Designing a minibinder against a DUF6265 family protein

The target is a DUF6265 family protein from Sphingomonadaceae.

Target sequence: MHFWIPILALAALPASSLAGVADETRSAAPGVAPPAASIESLAWLEGSWHGPGLGGDATEVYAAPEAGQITGHFTQTQKGKVAFYELIQIVPVGRSLAYRLRHFNADLTGWEDKTGKPESFPLVAMEKDAVHFDGLSMRRLGPNRIDVWVRIDGKAPREVLFSYTRTR

Starting binder: MIFNFSDEAIEEFIEDAIDDDDFADIYELIEEDDLDEAEDRLDELFDENPDEGFYIAVFAQMLERARRRQR

Predicted complex (target, then binder):
Amino acid sequence: MHFWIPILALAALPASSLAGVADETRSAAPGVAPPAASIESLAWLEGSWHGPGLGGDATEVYAAPEAGQITGHFTQTQKGKVAFYELIQIVPVGRSLAYRLRHFNADLTGWEDKTGKPESFPLVAMEKDAVHFDGLSMRRLGPNRIDVWVRIDGKAPREVLFSYTRTR
Amino acid sequence: MIFNFSDEAIEEFIEDAIDDDDFADIYELIEEDDLDEAEDRLDELFDENPDEGFYIAVFAQMLERARRRQR
Repeated sequence: MHFWIPILALAALPASSLAGVADETRSAAPGVAPPAASIESLAWLEGSWHGPGLGGDATEVYAAPEAGQITGHFTQTQKGKVAFYELIQIVPVGRSLAYRLRHFNADLTGWEDKTGKPESFPLVAMEKDAVHFDGLSMRRLGPNRIDVWVRIDGKAPREVLFSYTRTR
Repeated sequence: MIFNFSDEAIEEFIEDAIDDDDFADIYELIEEDDLDEAEDRLDELFDENPDEGFYIAVFAQMLERARRRQR
């Protein structure tokens, strides 16, 4: 788990010595309304996706749009064991969308049990081949490849990559 | 932040993480309320290990909670 591969930053690479600097994710701006969007624009997420992330492996699953939303789930594995799960929704909020989720331990006890409320991330931007929620960006690289970038908050921007290949 | 660890999850994952000397040092800085230094060290560690983000996310949230308690 603590075996880390340092990034060898070459002078010719732009901020490459700053591996993990947030460059793909977007942040919601105070006072800016989320853009209008249709859940059907995200139908390309449907399927099962697997790949490396967070120094382990992850699986992310999205259903086809149904009843005005997309449901999904996520599993993070570290050293061959489940670290946590997510139950996911992408739902309309006003004329826009939000990405909502709750986290669970391997025994299904929930991280949000004390508040009883899911985490919610408003839509920030929609591109031809990408969708940006606050701190969570998903880029379609092809019919069987997506990259998902997630921001880790801090003084300096940090982001991590889940490099997914479709398994179904 | 999409990684919104519970307090219990933070405690458990920190116990795993501090077997590593770098994370143990950051833990001690947080316990001593040297939060700016702890964050600088965490940033350096992530810069060197961008593919290994799990414990970075755990410690980032521990730092955020520590900063909220200081105000």

All structures and binding effects described here are computed, not measured.

Problem 1. In the starting parent, I2 touches target L101, F121, L136 and V150, and its backbone hydrogen-bonds to target H103. What does I2M do? Solution. The swap is predicted to be neutral, so the parent stays, as it does unless a mutant improves on it. Methionine keeps these interactions except with target L101, while binder F3 loses target F84. The site seems to tolerate another hydrophobic side chain of similar size.

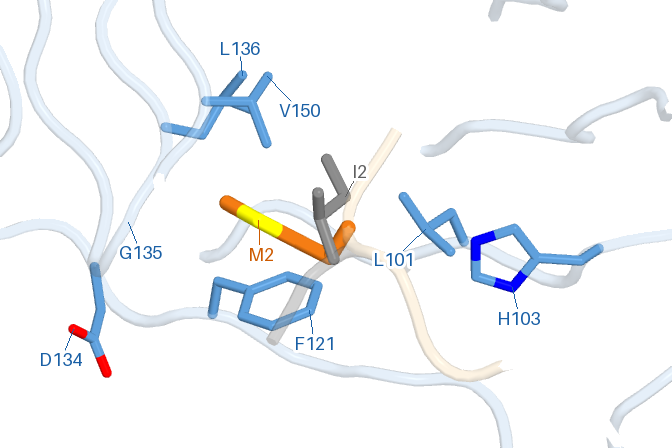
Binder I2M near target L101, H103 and F121, with the old side chain gray, the new one orange and target residues blue. The close-ups each come from a single predicted structure, whose polar contacts are dashed; the text follows the consensus of the predictions, so the two can differ.

Problem 2. Binder F23 has no steady target contact, E39 meets target G154 and K155 and salt-bridges R158, and binder A57 touches target I152. How does the mutant F23M, E39K, A57Y fare? Solution. It is predicted to bind much more weakly. No reliable placement emerges. Lysine may be repelled by target K155 and R158, but its effect is not isolated.

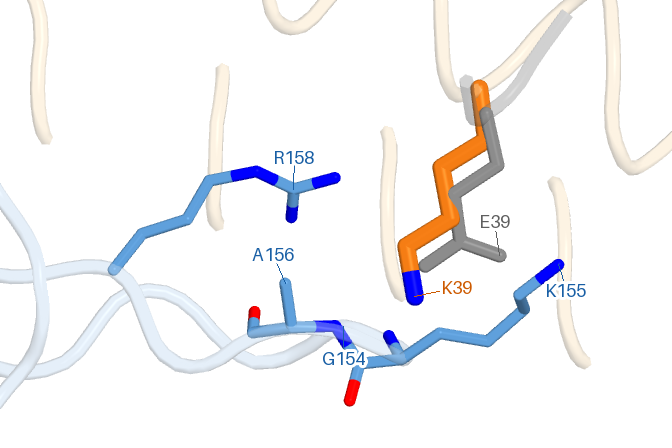
Binder E39K, laid onto the parent's pose, near target K155 and R158.

Problem 3. Binder D16, in helix 1, makes no lasting target contact. What follows from D16H? Solution. The predicted effect is strongly negative. The binder's position becomes uncertain, and the contacts do not explain why.

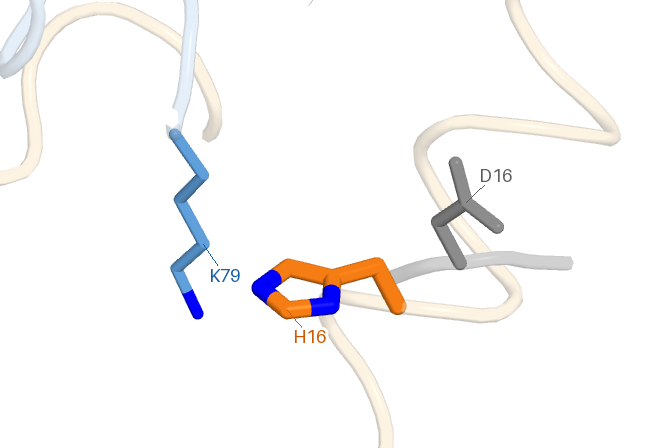
Binder D16H with target K79.

Problem 4. Binder A57, in helix 4, rests against target I152. What does A57G do? Solution. This swap is predicted to be deleterious. The mutant cannot be placed with confidence. Glycine removes a methyl group from the interface and may also loosen the helix.

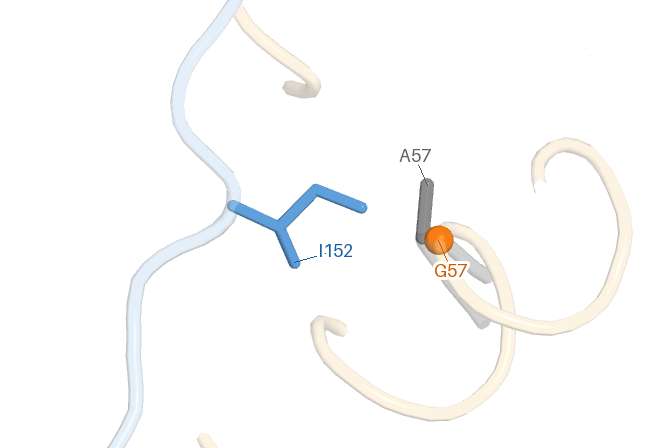
Binder A57G with target I152.

Problem 5. Binder G53, in helix 4, only grazes target L54, G55, I152 and V160, while binder D47 and E64 lack steady contacts. What happens with D47K, G53L and E64Y? Solution. The mutant is predicted to bind more tightly and becomes the parent. The pose shifts, and leucine settles against target L18, A19, L54 and V160. Neither other new residue engages the target, so added hydrophobic burial is the likeliest reason, though unproven.

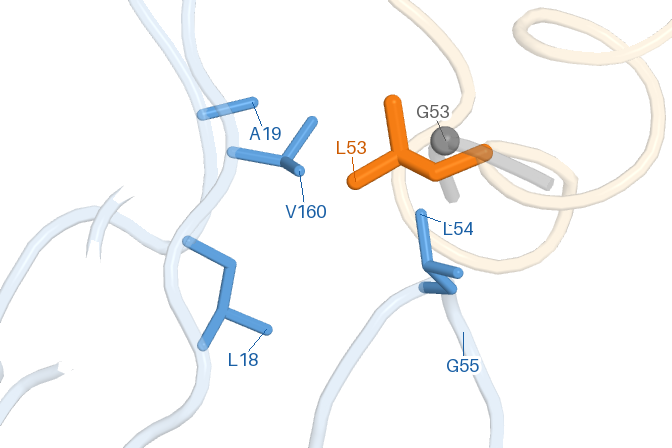
Binder G53L with target L18, A19, L54 and V160.

Problem 6. Binder M1 now lacks a steady contact, I2 sits against target L101, F121 and L136, and binder D51 brushes target L54 and G55. What do M1V, I2V and D51G do together? Solution. Their predicted effect is negative. Binder V1 reaches target F74, E86 and F162 and gains backbone hydrogen bonds, but binder V2 loses target L136. That shorter side chain, or a more flexible loop at binder G51, may outweigh the gains.

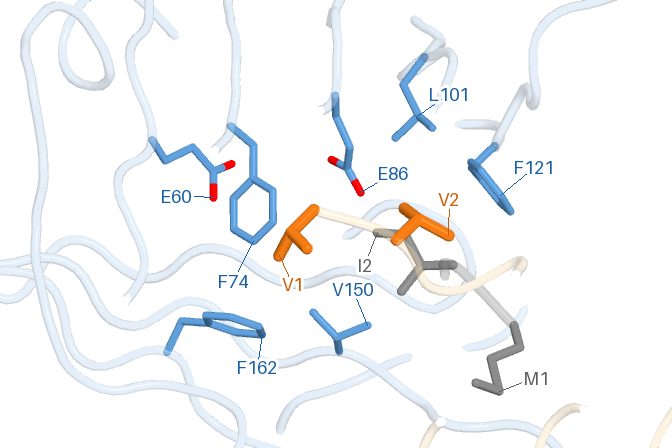
Binder M1V and I2V near target F74, L101 and F121, with the parent laid onto the new pose.

Problem 7. Binder F5 leans on target W111, while binder M1 and D51 contribute little contact. What is the effect of M1E, F5L and D51L? Solution. Much weaker binding is predicted. No dependable pose is found. Glutamate near target E60 and E86 could cause repulsion, although the other swaps may share responsibility.

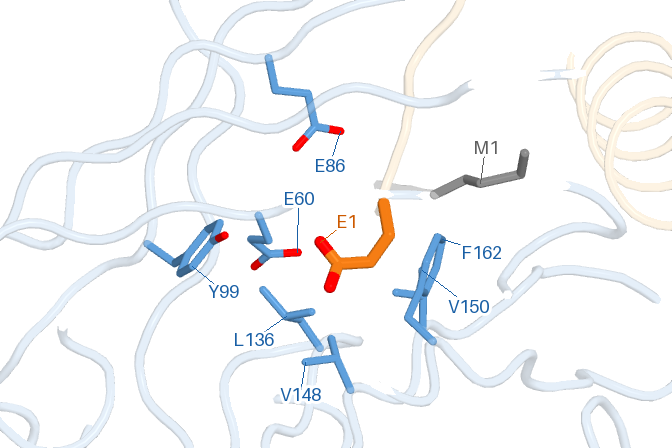
Binder M1E, laid onto the parent's pose, near target E60, E86 and Y99.

Problem 8. Binder F3 touches target L54, V150 and I152, binder F13 touches target A83 and W111, and binder D43 salt-bridges target R158. How do F3L, F13N and D43E fare? Solution. They are predicted to be strongly deleterious. Binder L3 keeps the same partners and E43 keeps the bridge, but N13 disengages. Losing the aromatic ring in helix 1 is a plausible cause.

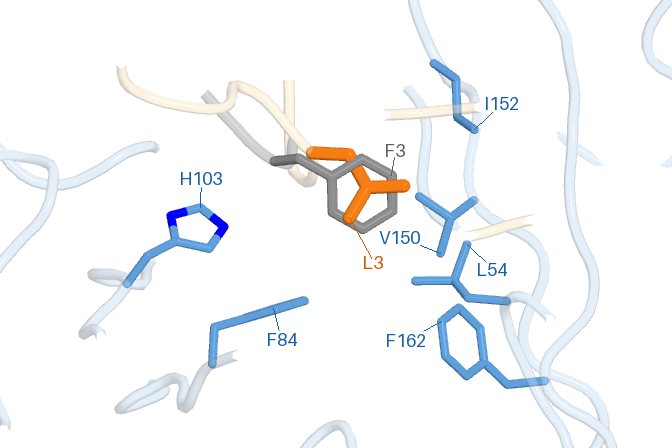
Binder F3L with target L54, V150 and I152.

Problem 9. Binder M1 has no steady partner, I2 occupies its hydrophobic site, and N4 hydrogen-bonds to target E119. What comes of M1I, I2F and N4P? Solution. The mutant is predicted to bind more weakly. Binder I1 finds target V150 and binder P4 meets target H103 and E119, but phenylalanine only skims the surface, losing the backbone bond to target H103. Its ring may be too bulky for the site.

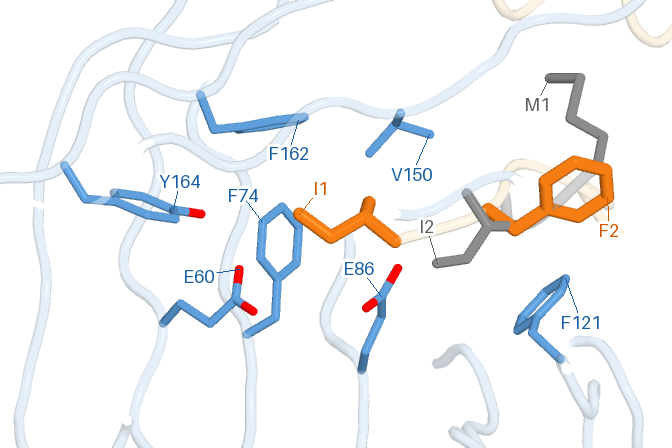
Binder M1I and I2F near target F121 and V150, with the parent laid onto the new pose.

Problem 10. Binder M1 remains unengaged, S6 touches target W111, and binder F46 lies against target A19, G20 and R158. What do M1V, S6P and F46A do? Solution. The predicted effect is large and negative. Valine reaches target F74, E86 and F162, and proline retains target W111. However, alanine merely grazes target R158, and binder L53 loses target A19 and V160. The missing ring may have supported this whole patch.

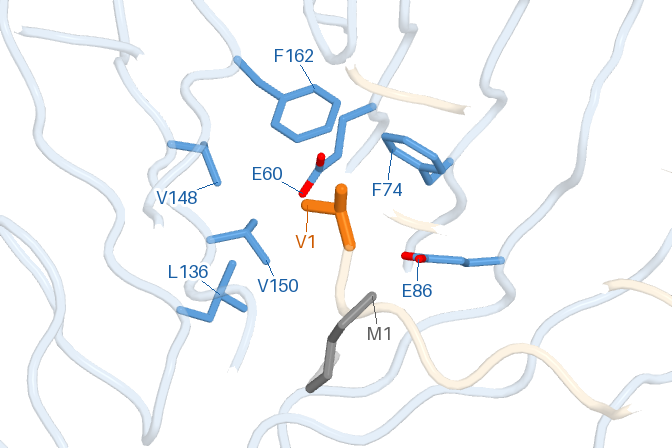
Binder M1V near target F74, E86 and F162, with the parent laid onto the new pose.

Problem 11. Binder A9 touches target W111, binder L53 meets target L18, A19, L54 and V160, and binder M1 has no fixed partner. What about M1N, A9V and L53F? Solution. This mutant is predicted to bind far more weakly. Its placement is unreliable, so crowding by the larger valine and phenylalanine is only a guess.

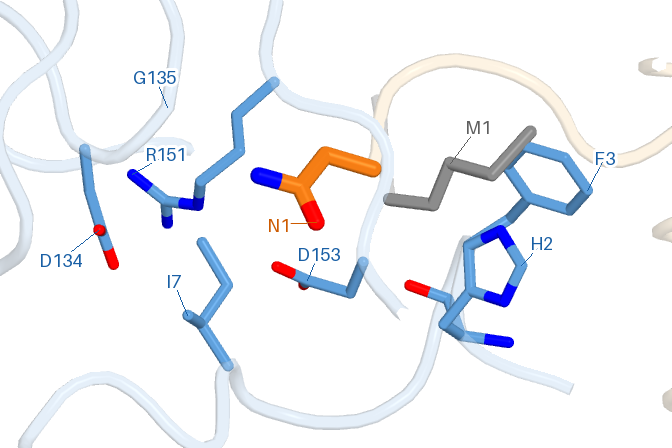
Binder M1N with target D134, G135, R151 and D153.

Problem 12. Beside binder L53 and its hydrophobic patch, F54 contacts target L54, Q76, Q78, A83 and F84, and binder A57 brushes target I152. How do L53F, F54L and A57M fare? Solution. The combination is predicted to be highly deleterious. The pose shifts and methionine gains contacts, but binder F53 loses target L18 and A19, and binder L54 loses target Q76, A83 and F84. Shape appears to matter here, beyond hydrophobicity.

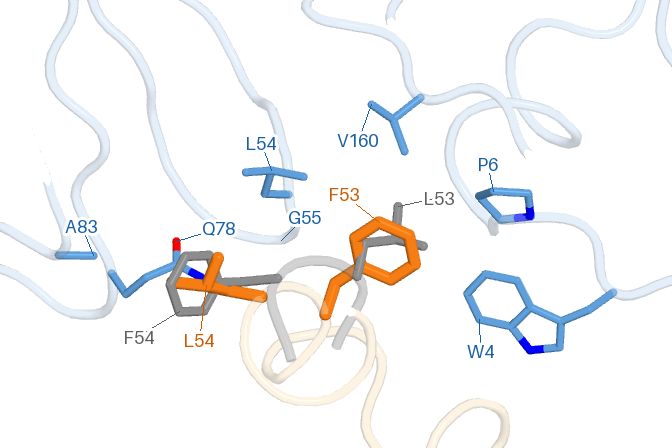
Binder L53F and F54L with target L54, Q78, A83 and V160.

Problem 13. Binder I2 contacts target L101, F121 and L136, binder F5 touches target W111, and binder D40 skims target K155. What follows from I2Y, F5M and D40Y? Solution. Binding is predicted to be much weaker. Methionine retains target W111, while binder Y40 has no steady contact. Binder Y2 keeps its backbone bond but loses its hydrophobic partners, again suggesting that a ring fits poorly there.

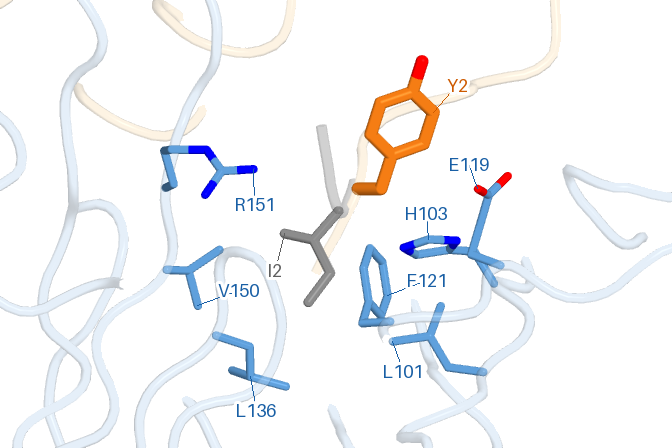
Binder I2Y with target L101, H103, F121 and L136.

Problem 14. Binder M1 and E8 lack steady contacts in this parent, and F3 touches target L54, V150 and I152. What do M1V, F3L and E8D do? Solution. The predicted effect is positive, and this mutant becomes the parent. Valine nestles against target E60, F74, E86 and F162, its backbone hydrogen-bonding to target E60 and Y99. Leucine keeps target L54 and V150, and aspartate salt-bridges target K114. The anchored terminus and new bridge probably help, but M1V and F3L also appeared in losing mutants, so neither guarantees a gain.

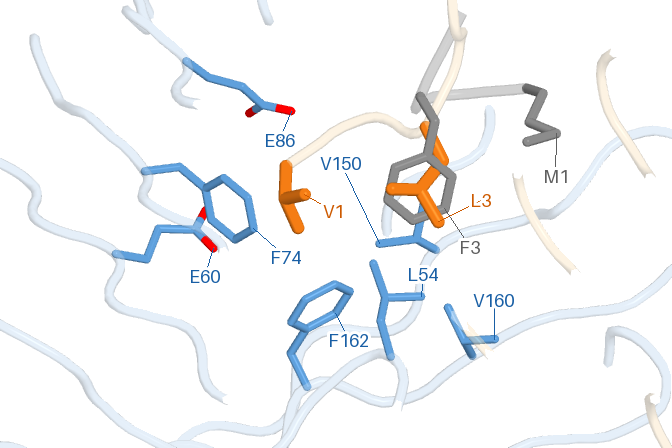
Binder M1V and F3L near target L54, E60, F74 and F162, with the previous parent laid onto the new pose.

Problem 15. Binder V1 holds the site around target E60 and F74, binder F46 touches target A19, G20 and R158, and binder Y64 touches target D153. How do V1P, F46A and Y64N fare? Solution. They are predicted to be deleterious. Asparagine bonds to the backbone of target D153, but proline loses the terminal hydrogen bonds and alanine disengages. Either loss could explain the result.

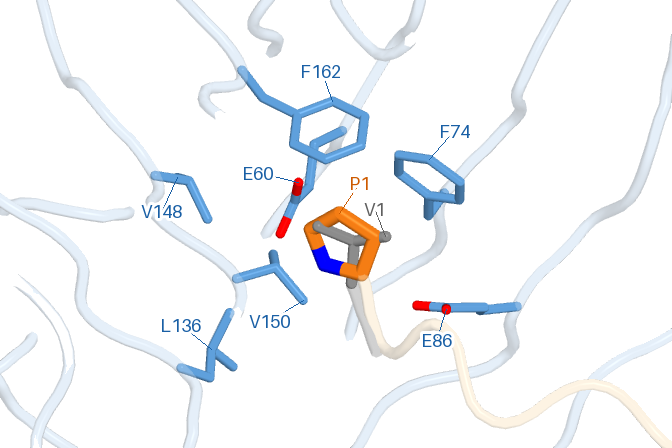
Binder V1P with target E60, F74, V150 and F162.

Problem 16. Binder A9 touches target W111, binder E39 engages target K155 and R158, and binder P50 touches target A15. What happens with A9G, E39D and P50A? Solution. The mutant is predicted to bind more weakly. Aspartate keeps the salt bridge to target R158, but glycine and alanine make only glancing contacts. Reduced packing and a more flexible backbone may be responsible.

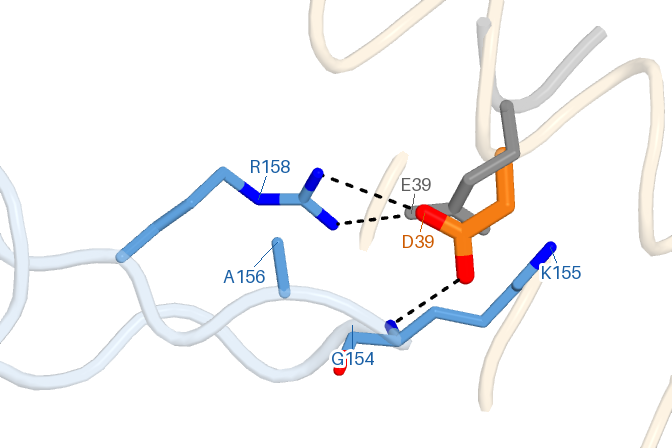
Binder E39D with target G154, K155 and R158.

Problem 17. Binder N4 now only brushes target H103, W111, E119, F121 and D153. What does N4I do? Solution. The swap is predicted to be beneficial and is kept. Isoleucine rests against target F121, and binder L3 regains target I152. A hydrophobic side chain probably suits this aromatic neighbor better than an amide with no steady hydrogen bond.

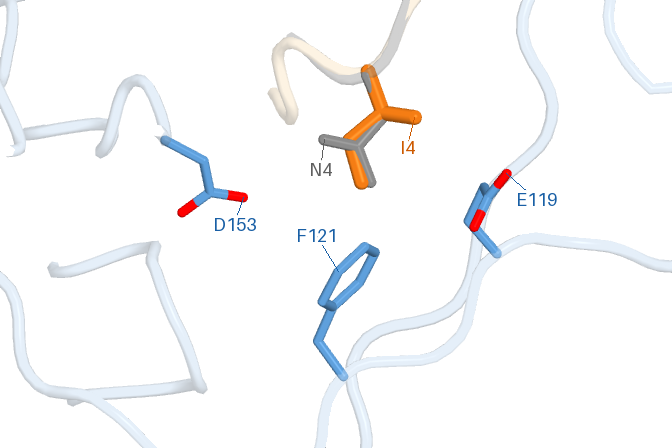
Binder N4I with target E119, F121 and D153.

This last mutant is the best design, carrying M1V, F3L, N4I, E8D, D47K, G53L and E64Y. Its interface is modelled with confidence, and it is predicted to bind far more tightly than the start.

Final binder: VILIFSDDAIEEFIEDAIDDDDFADIYELIEEDDLDEAEDRLDELFKENPDELFYIAVFAQMLYRARRRQR

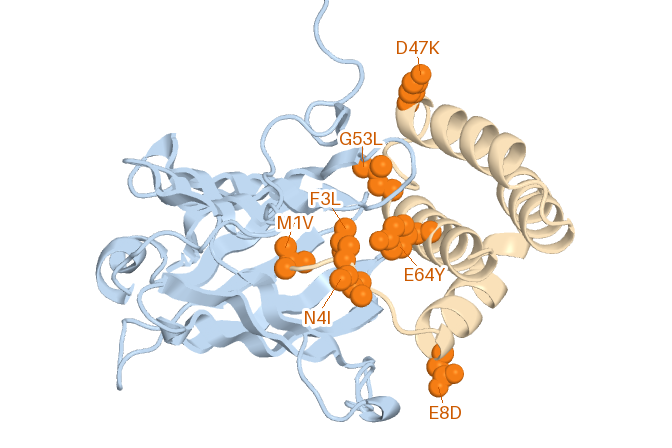
The final complex, with the target pale blue, the binder pale orange and side chains that differ from the start as orange spheres.

The predictions favor a binder whose N-terminal loop carries aliphatic side chains: V1 against target F74 and F162, I2 against target L101, F121 and L136, L3 against target L54 and V150, and I4 against target F121. Backbone hydrogen bonds to target E60, E86, Y99 and H103 secure this loop. Only N4I was isolated as a gain.

They also favor surrounding target W111 with binder F5, S6, A9 and F13. A further patch calls for aromatic binder F46 and F54, with a leucine at binder position 53 between target A19, L54 and V160. Acidic binder D8, D36, E39 and D43 complement target K114, K155 and R158.

The predictions disfavor the single binder swaps D16H and A57G. Less certainly, because these swaps came in groups, they argue against rings at binder positions 2 and 53, removing the rings at 13, 46 and 54, negative charge at 1 and positive charge at 39.